A nanobody against a DUF2188 protein, substitution by substitution

The surface this nanobody covers combines strands and loops with a short helical stretch, and it mixes aromatic side chains with polar ones. It belongs to a DUF2188 domain-containing protein from Pseudomonadaceae. All structures and binding outcomes here were computed, not measured.

Target sequence: MQAYFVIWSGEHCQYWMEDSYGYTSNINHAGFFSTDEAQQILSSAGADKQLELIEYQPNSLRLKLRDIRRSHV

Starting nanobody: QVQLQESGGGLVAAGGSLRLSCAASGNTDSIFFTGWYRQAPGKERELVASIVRGVGPDYADSVKGRFTISRDNAKNTVYLAMASLKPEDTAVYYCAAEAFADESLPPPEIDIKMYWGQGTQVTVSS

Computed backbone of the complex, before any changes:
């Protein structure tokens, strides 16, 4: 089973939605991104975006979303 | 709060098919993951199929090509279509959902709740 990501924009103080639909402060509307999509975003994002990629791994024992931060100043 | 109700289990001959259902009620907008787990006697519970909101389904290798997970949004119901069943598929099958506890929290304050159904027995005879 693969991991997925939710993306937070520090620039906008909101979550990314899927499909270029924009931003939301409601996590129930946040997009989920595959590992491949997340890797592409990390390789191309500028530090001014202040992105935080929050990993979710499906697992029967998993109780919390892991915070995997990649930021540049 | 989220409640889950499974149905569709039973006894089936090897090579047969079954479709399990998992109906969700309550705060269903908060659900971002629904999965089918199974637990055979003497074994650990394992995830066999899952759907994450907005992303295509995923499967354990042991069931790929034989099981299909799908969702009917209008009914808030997730299905597991099981085909080409083997005796090794005999287990209690559990529906589970993961949901955000609060829709407004930013990182790192995100919290997730997990909800389980009571399970449904699938028995595959040779």

Residues are numbered sequentially along each chain, without an antibody numbering scheme. Each candidate was built from and compared with the template, meaning the best design so far.

1. The first candidate combined F32L, E98Y and P106V. The binder's F32, in CDR1, had rested against target F32 and Y56. In CDR3, E98 had hydrogen-bonded to target Y56, and P106 had touched target W8. Put simply, predicted binding weakened, and the template stayed. No reliable pose emerged, so the responsible substitution was unclear.

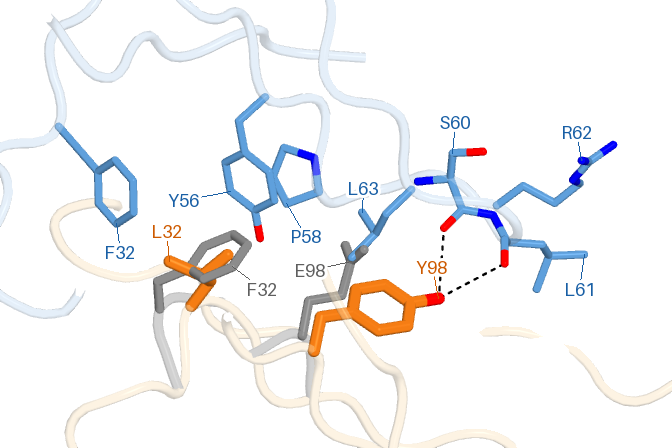
E98Y and F32L near target F32 and Y56, with old side chains gray, new ones orange and target residues blue. In every panel, a dashed line is a polar contact in that particular model; the text counts only contacts that most of the models share.

2. F32P and E98L came with F100L, which replaced a CDR3 ring lying against target I27 and F32. Per the model, binding fell far below the template's. The complex could not be placed with confidence. Removing aromatic rings and a hydrogen-bonding group together may have stripped away too much of the interface.

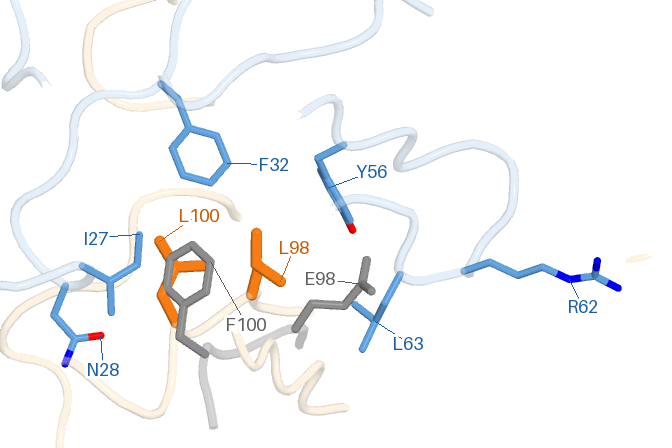
F100L and E98L near target I27, F32 and Y56.

3. Next came D58H, S104G and P106T. In CDR2, D58 had touched target M1 and hydrogen-bonded to the Q2 backbone, while S104 in CDR3 had grazed target S25. The predicted hold was about the same, and the template stayed. H58 kept only the M1 contact, G104 and T106 had no stable partners, and binder E103 lost its contacts. Binder I112 reached target Y56, perhaps compensating.

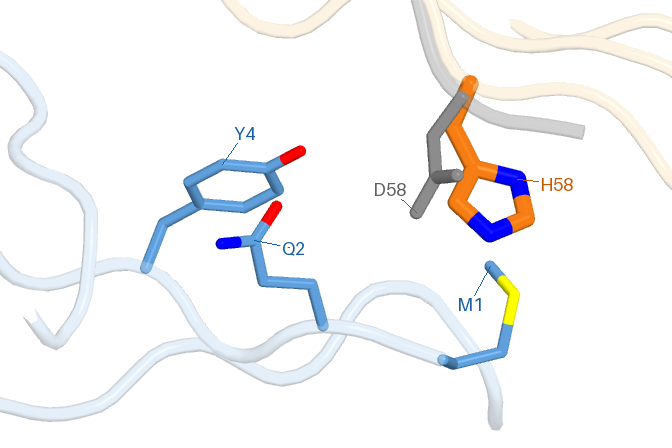
D58H beside target M1, Q2 and Y4.

4. This candidate carried V55A, E103G and I110D. V55, in CDR2, had touched target Y4 and F32. In CDR3, E103 had met target N26 and the I27 backbone, and I110 had nestled against target Y15, I27 and I54. The trio was predicted to stick less tightly and was dropped. The pose was uncertain, though a charge among hydrophobic side chains was a plausible cost.

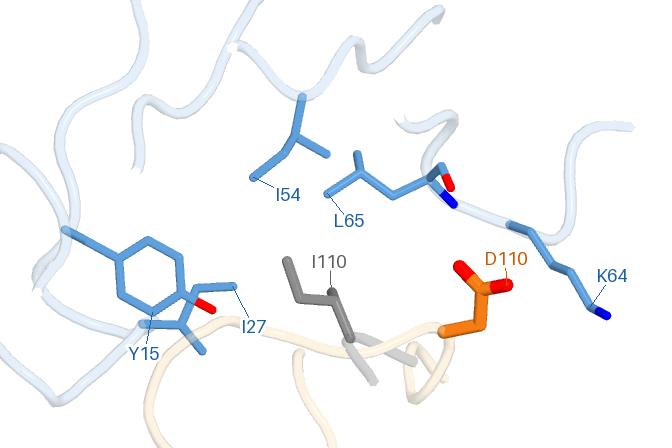
I110D overlaid on the template's pose, near target Y15, I27 and I54.

5. S30N changed a CDR1 residue that skimmed target N28, while E98M and F100V changed the residues facing target Y56, I27 and F32. Modelled binding dropped steeply, and the template stayed. There was no dependable pose, but as in candidate 2, both the E98 carboxylate and the F100 ring were gone.

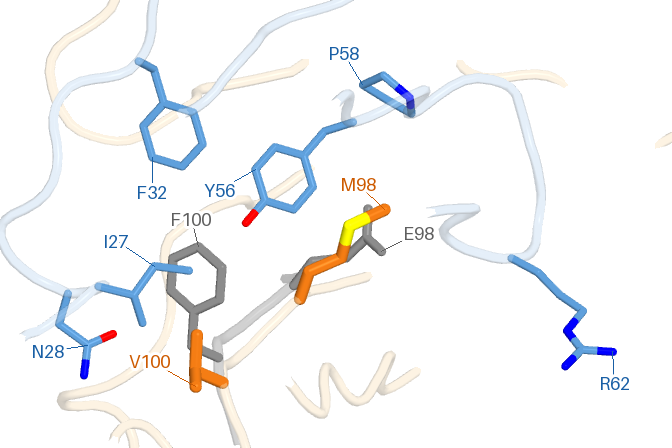
E98M and F100V near target I27, F32 and Y56.

6. I110W alone put a large ring where isoleucine had met target Y15, I27 and I54. The binder was predicted to hold more loosely than the template, which remained. With no trustworthy pose, the reason is an inference: this spot may need a compact side chain as well as a hydrophobic one.

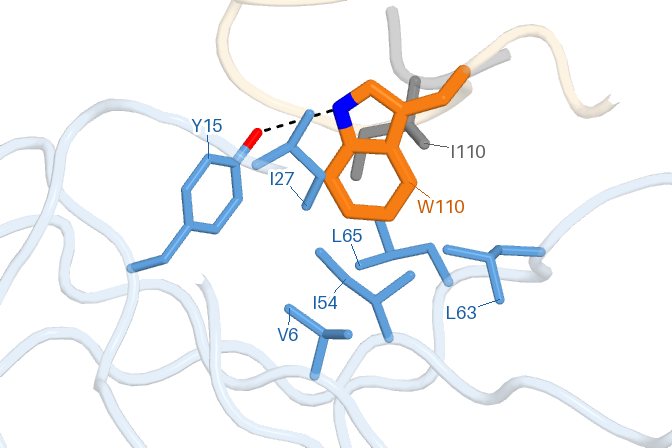
I110W among target Y15, I27 and I54.

7. E103P replaced the glutamate that lay against target N26. In short, predicted binding was much as before, so the template stayed. Proline touched target N28 instead and kept the backbone hydrogen bond with I27, suggesting that the glutamate's charge mattered little.

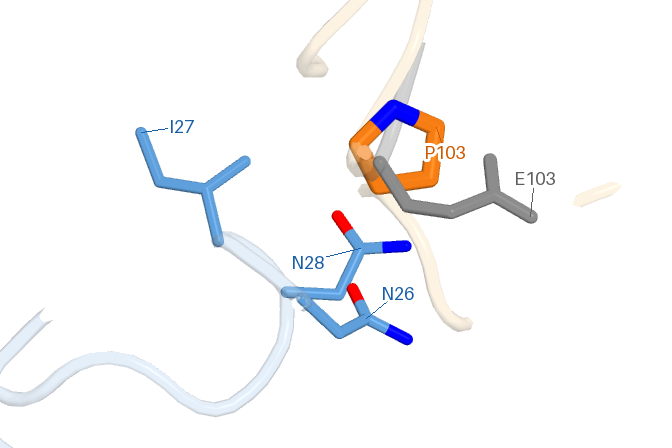
E103P beside target N26, I27 and N28.

8. F100L by itself exchanged the ring against target I27 and F32 for a branched side chain. In the model, binding fell sharply, and the candidate was dropped. No convincing pose formed. Leucine is hydrophobic too, so phenylalanine's size and flat face probably mattered.

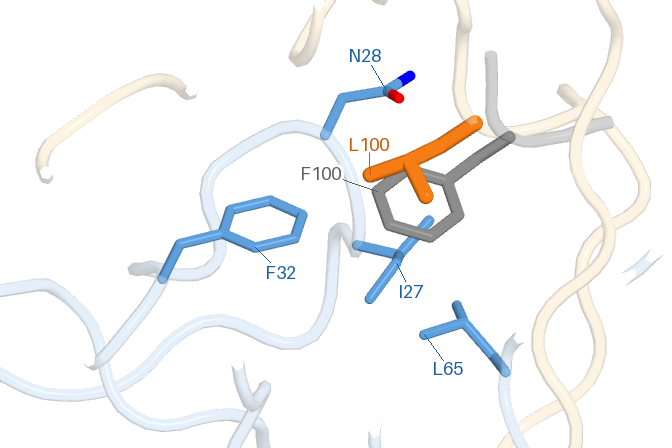
F100L near target I27, F32 and L65.

9. S104N enlarged the residue that brushed target S25. The computed grip roughly matched that of the template, which stayed. Asparagine only grazed target S25 and N26, as might suit a position on the rim. Binder R53 reached target F32 and binder I112 reached target Y56, without evident benefit.

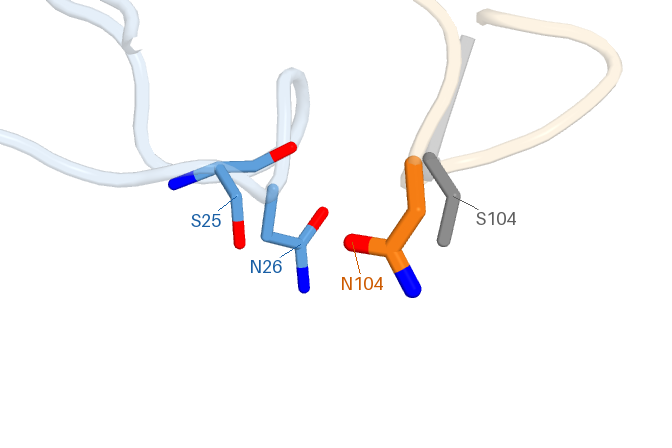
S104N beside target S25 and N26.

10. F100L was then joined by F33L and L105I. Binder F33, in CDR1, had lain against target Y56 and P58, and the backbone of L105, in CDR3, had hydrogen-bonded to target Y15. The set was predicted to stick far less tightly and was discarded. The pose was unresolved, and since F100L alone had cost heavily, little could be learned about its companions.

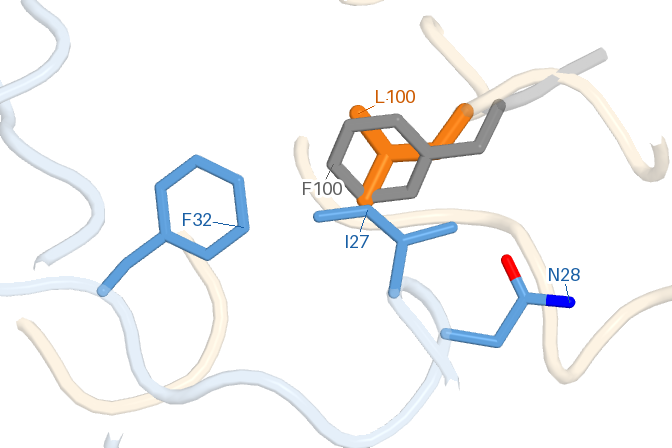
F100L near target I27, N28 and F32.

11. D58H, F100Y and I110E altered residues facing target M1, F32 and Y15, respectively. Modelled binding moved down, leaving the template in place. Without a reliable pose, the causes could not be separated. Both the added hydroxyl and the glutamate brought polarity to largely hydrophobic contacts, which may have hurt.

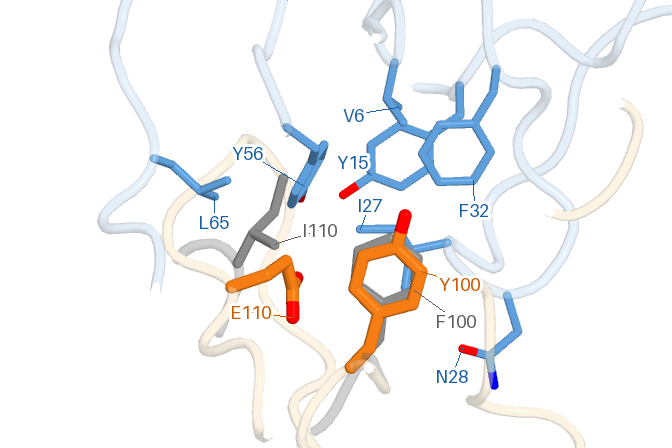
I110E and F100Y near target Y15, I27 and F32.

12. V55A, D58V and Y59F reworked CDR2, where V55 had touched target Y4 and F32, D58 had met target M1 and Q2, and Y59 had skimmed M1. The predicted hold was about as tight as before, and the template stayed. A55 kept only Y4, V58 brushed Q2 and Y4, and F59 had no lasting contact. The original side chains apparently contributed little that was essential.

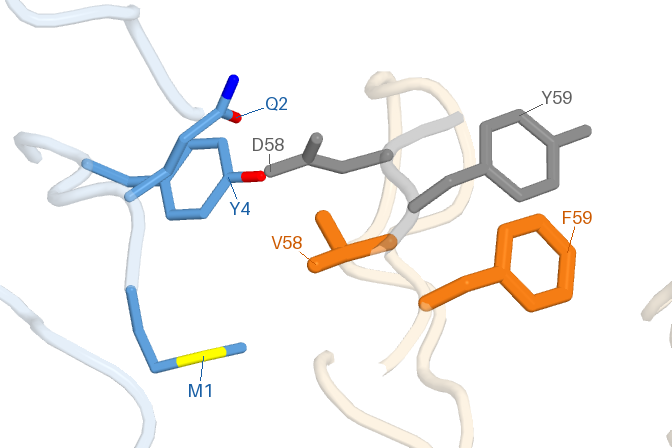
D58V and Y59F near target M1, Q2 and Y4.

13. D29T removed a charge from a CDR1 residue that grazed target N28. Simply put, predicted binding was essentially unchanged, so the template remained. Threonine grazed N28 too, consistent with a peripheral position.

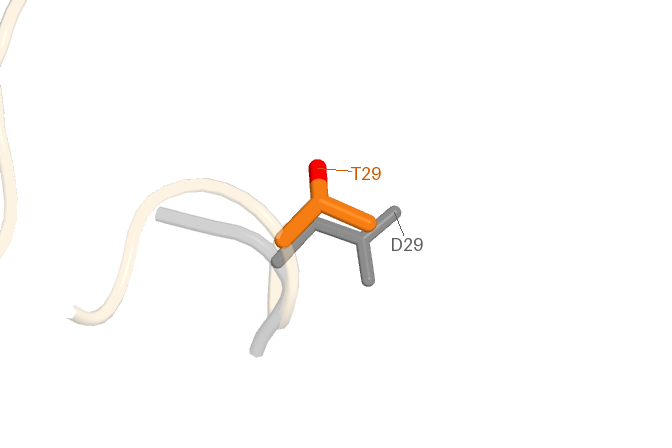
D29T, with no target residue close enough to be drawn.

14. E103P, S104N and L105A changed the CDR3 stretch running past target N26, S25 and Y15. Per the model, binding rose, and this became the template. The backbone hydrogen bonds with target I27 and Y15 survived, and binder I112 met target Y56. That contact had appeared before without a gain, so it hardly explained this one. E103P and S104N had each been neutral alone, pointing to L105A or to the combination.

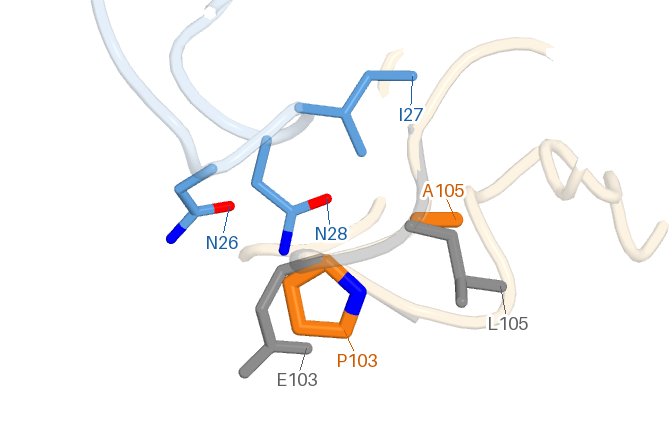
E103P and L105A near target N26, I27 and N28.

15. V55R put a long, positive side chain where valine had touched target Y4 and F32. The binder was predicted to hold more tightly than the template, and the substitution was carried forward. Arginine kept those contacts, hydrogen-bonded to the target's F32 backbone and formed a salt bridge with target E37. Binder D58 also rearranged its hydrogen bonds. The likely advantage was reach, with the stem lying along the rings and the tip finding polar partners.

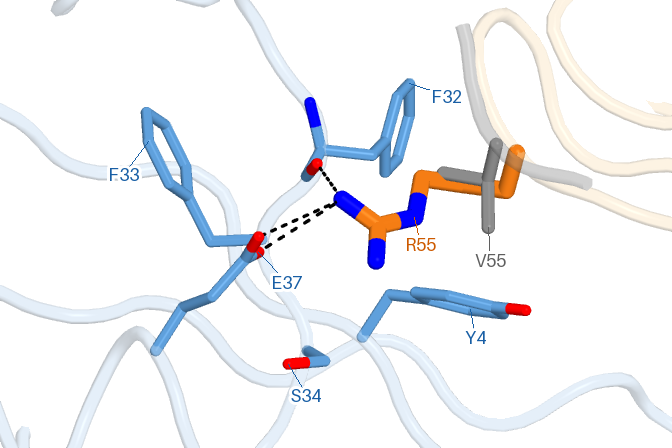
V55R near target Y4, F32 and E37.

16. F33Y added a hydroxyl to the binder ring resting on target Y56 and P58. It was predicted to stick far less tightly, and the template stayed. No credible pose was found. The hydroxyl may have lacked room or a hydrogen-bonding partner.

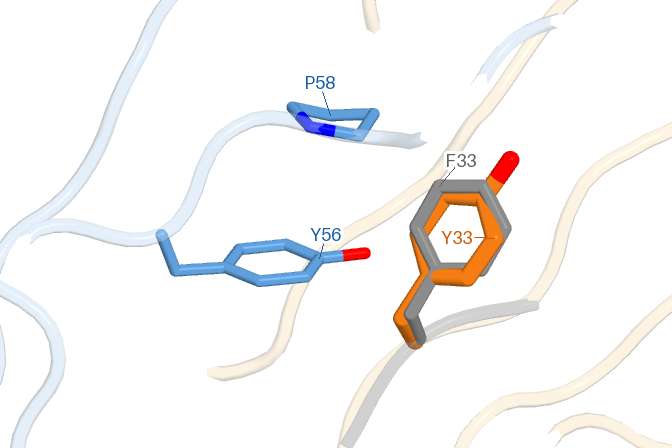
F33Y overlaid on the template's pose, beside target Y56 and P58.

17. F32I, P103Y and P106K replaced residues that had met, respectively, target F32 and Y56, the I27 backbone, and W8. Modelled binding moved up, making this the new template. I32 and K106 kept their predecessors' partners, while Y103 retained the backbone bond and lay against target N26. Binder V52 gained target P58, though binder R53 and D58 lost hydrogen bonds. Closer packing may have outweighed those losses, but no single substitution could be credited.

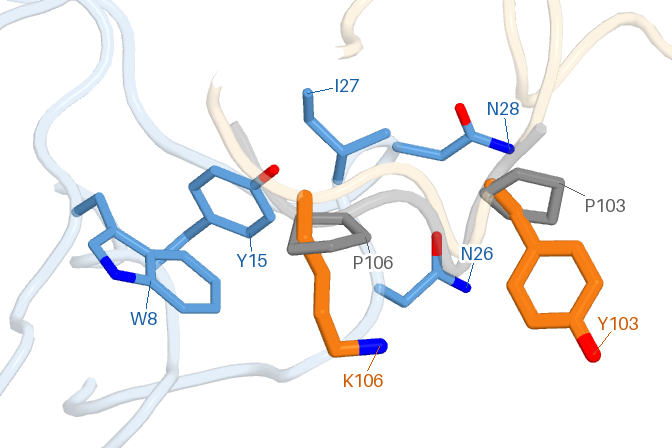
P103Y and P106K near target W8, N26 and I27.

Candidate 17 was the best overall, with a confidently modelled interface and far better predicted binding than the start. It carried F32I, V55R, E103Y, S104N, L105A and P106K.

Final nanobody: QVQLQESGGGLVAAGGSLRLSCAASGNTDSIIFTGWYRQAPGKERELVASIVRGRGPDYADSVKGRFTISRDNAKNTVYLAMASLKPEDTAVYYCAAEAFADYNAKPPEIDIKMYWGQGTQVTVSS

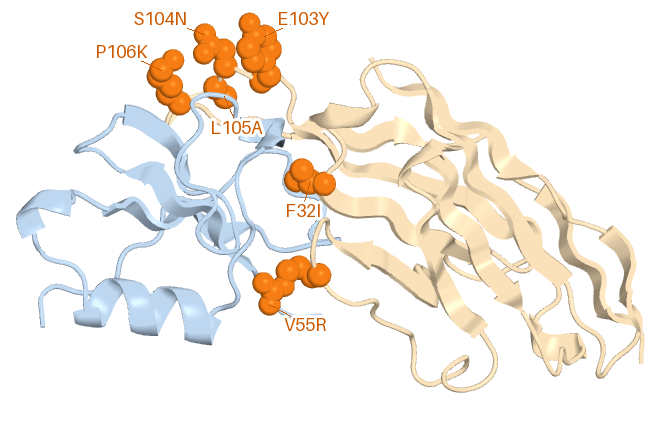
The final complex, with the target pale blue, the binder pale orange and side chains that differ from the start as orange spheres.

For this target, the predictions favor a hydrophobic center with well-matched shapes. That means phenylalanine at binder position 100, against target I27, F32 and L65, and at position 33, against target Y56 and P58. It also means isoleucine at 110, among target Y15, I27, I54 and L65. Leucine at 100, tyrosine at 33 and tryptophan at 110 each weakened predicted binding alone. Acids at 110 and replacements for E98, which hydrogen-bonds to target Y56, also look worth avoiding, although they were tested only in combinations.

Around that center, the predictions favor arginine at binder position 55 to reach target E37. Binder positions 103 and 105 hydrogen-bond through their backbones and accept different side chains, position 32 can be aliphatic, and positions 29, 58, 104 and 106 appear to leave room for variation.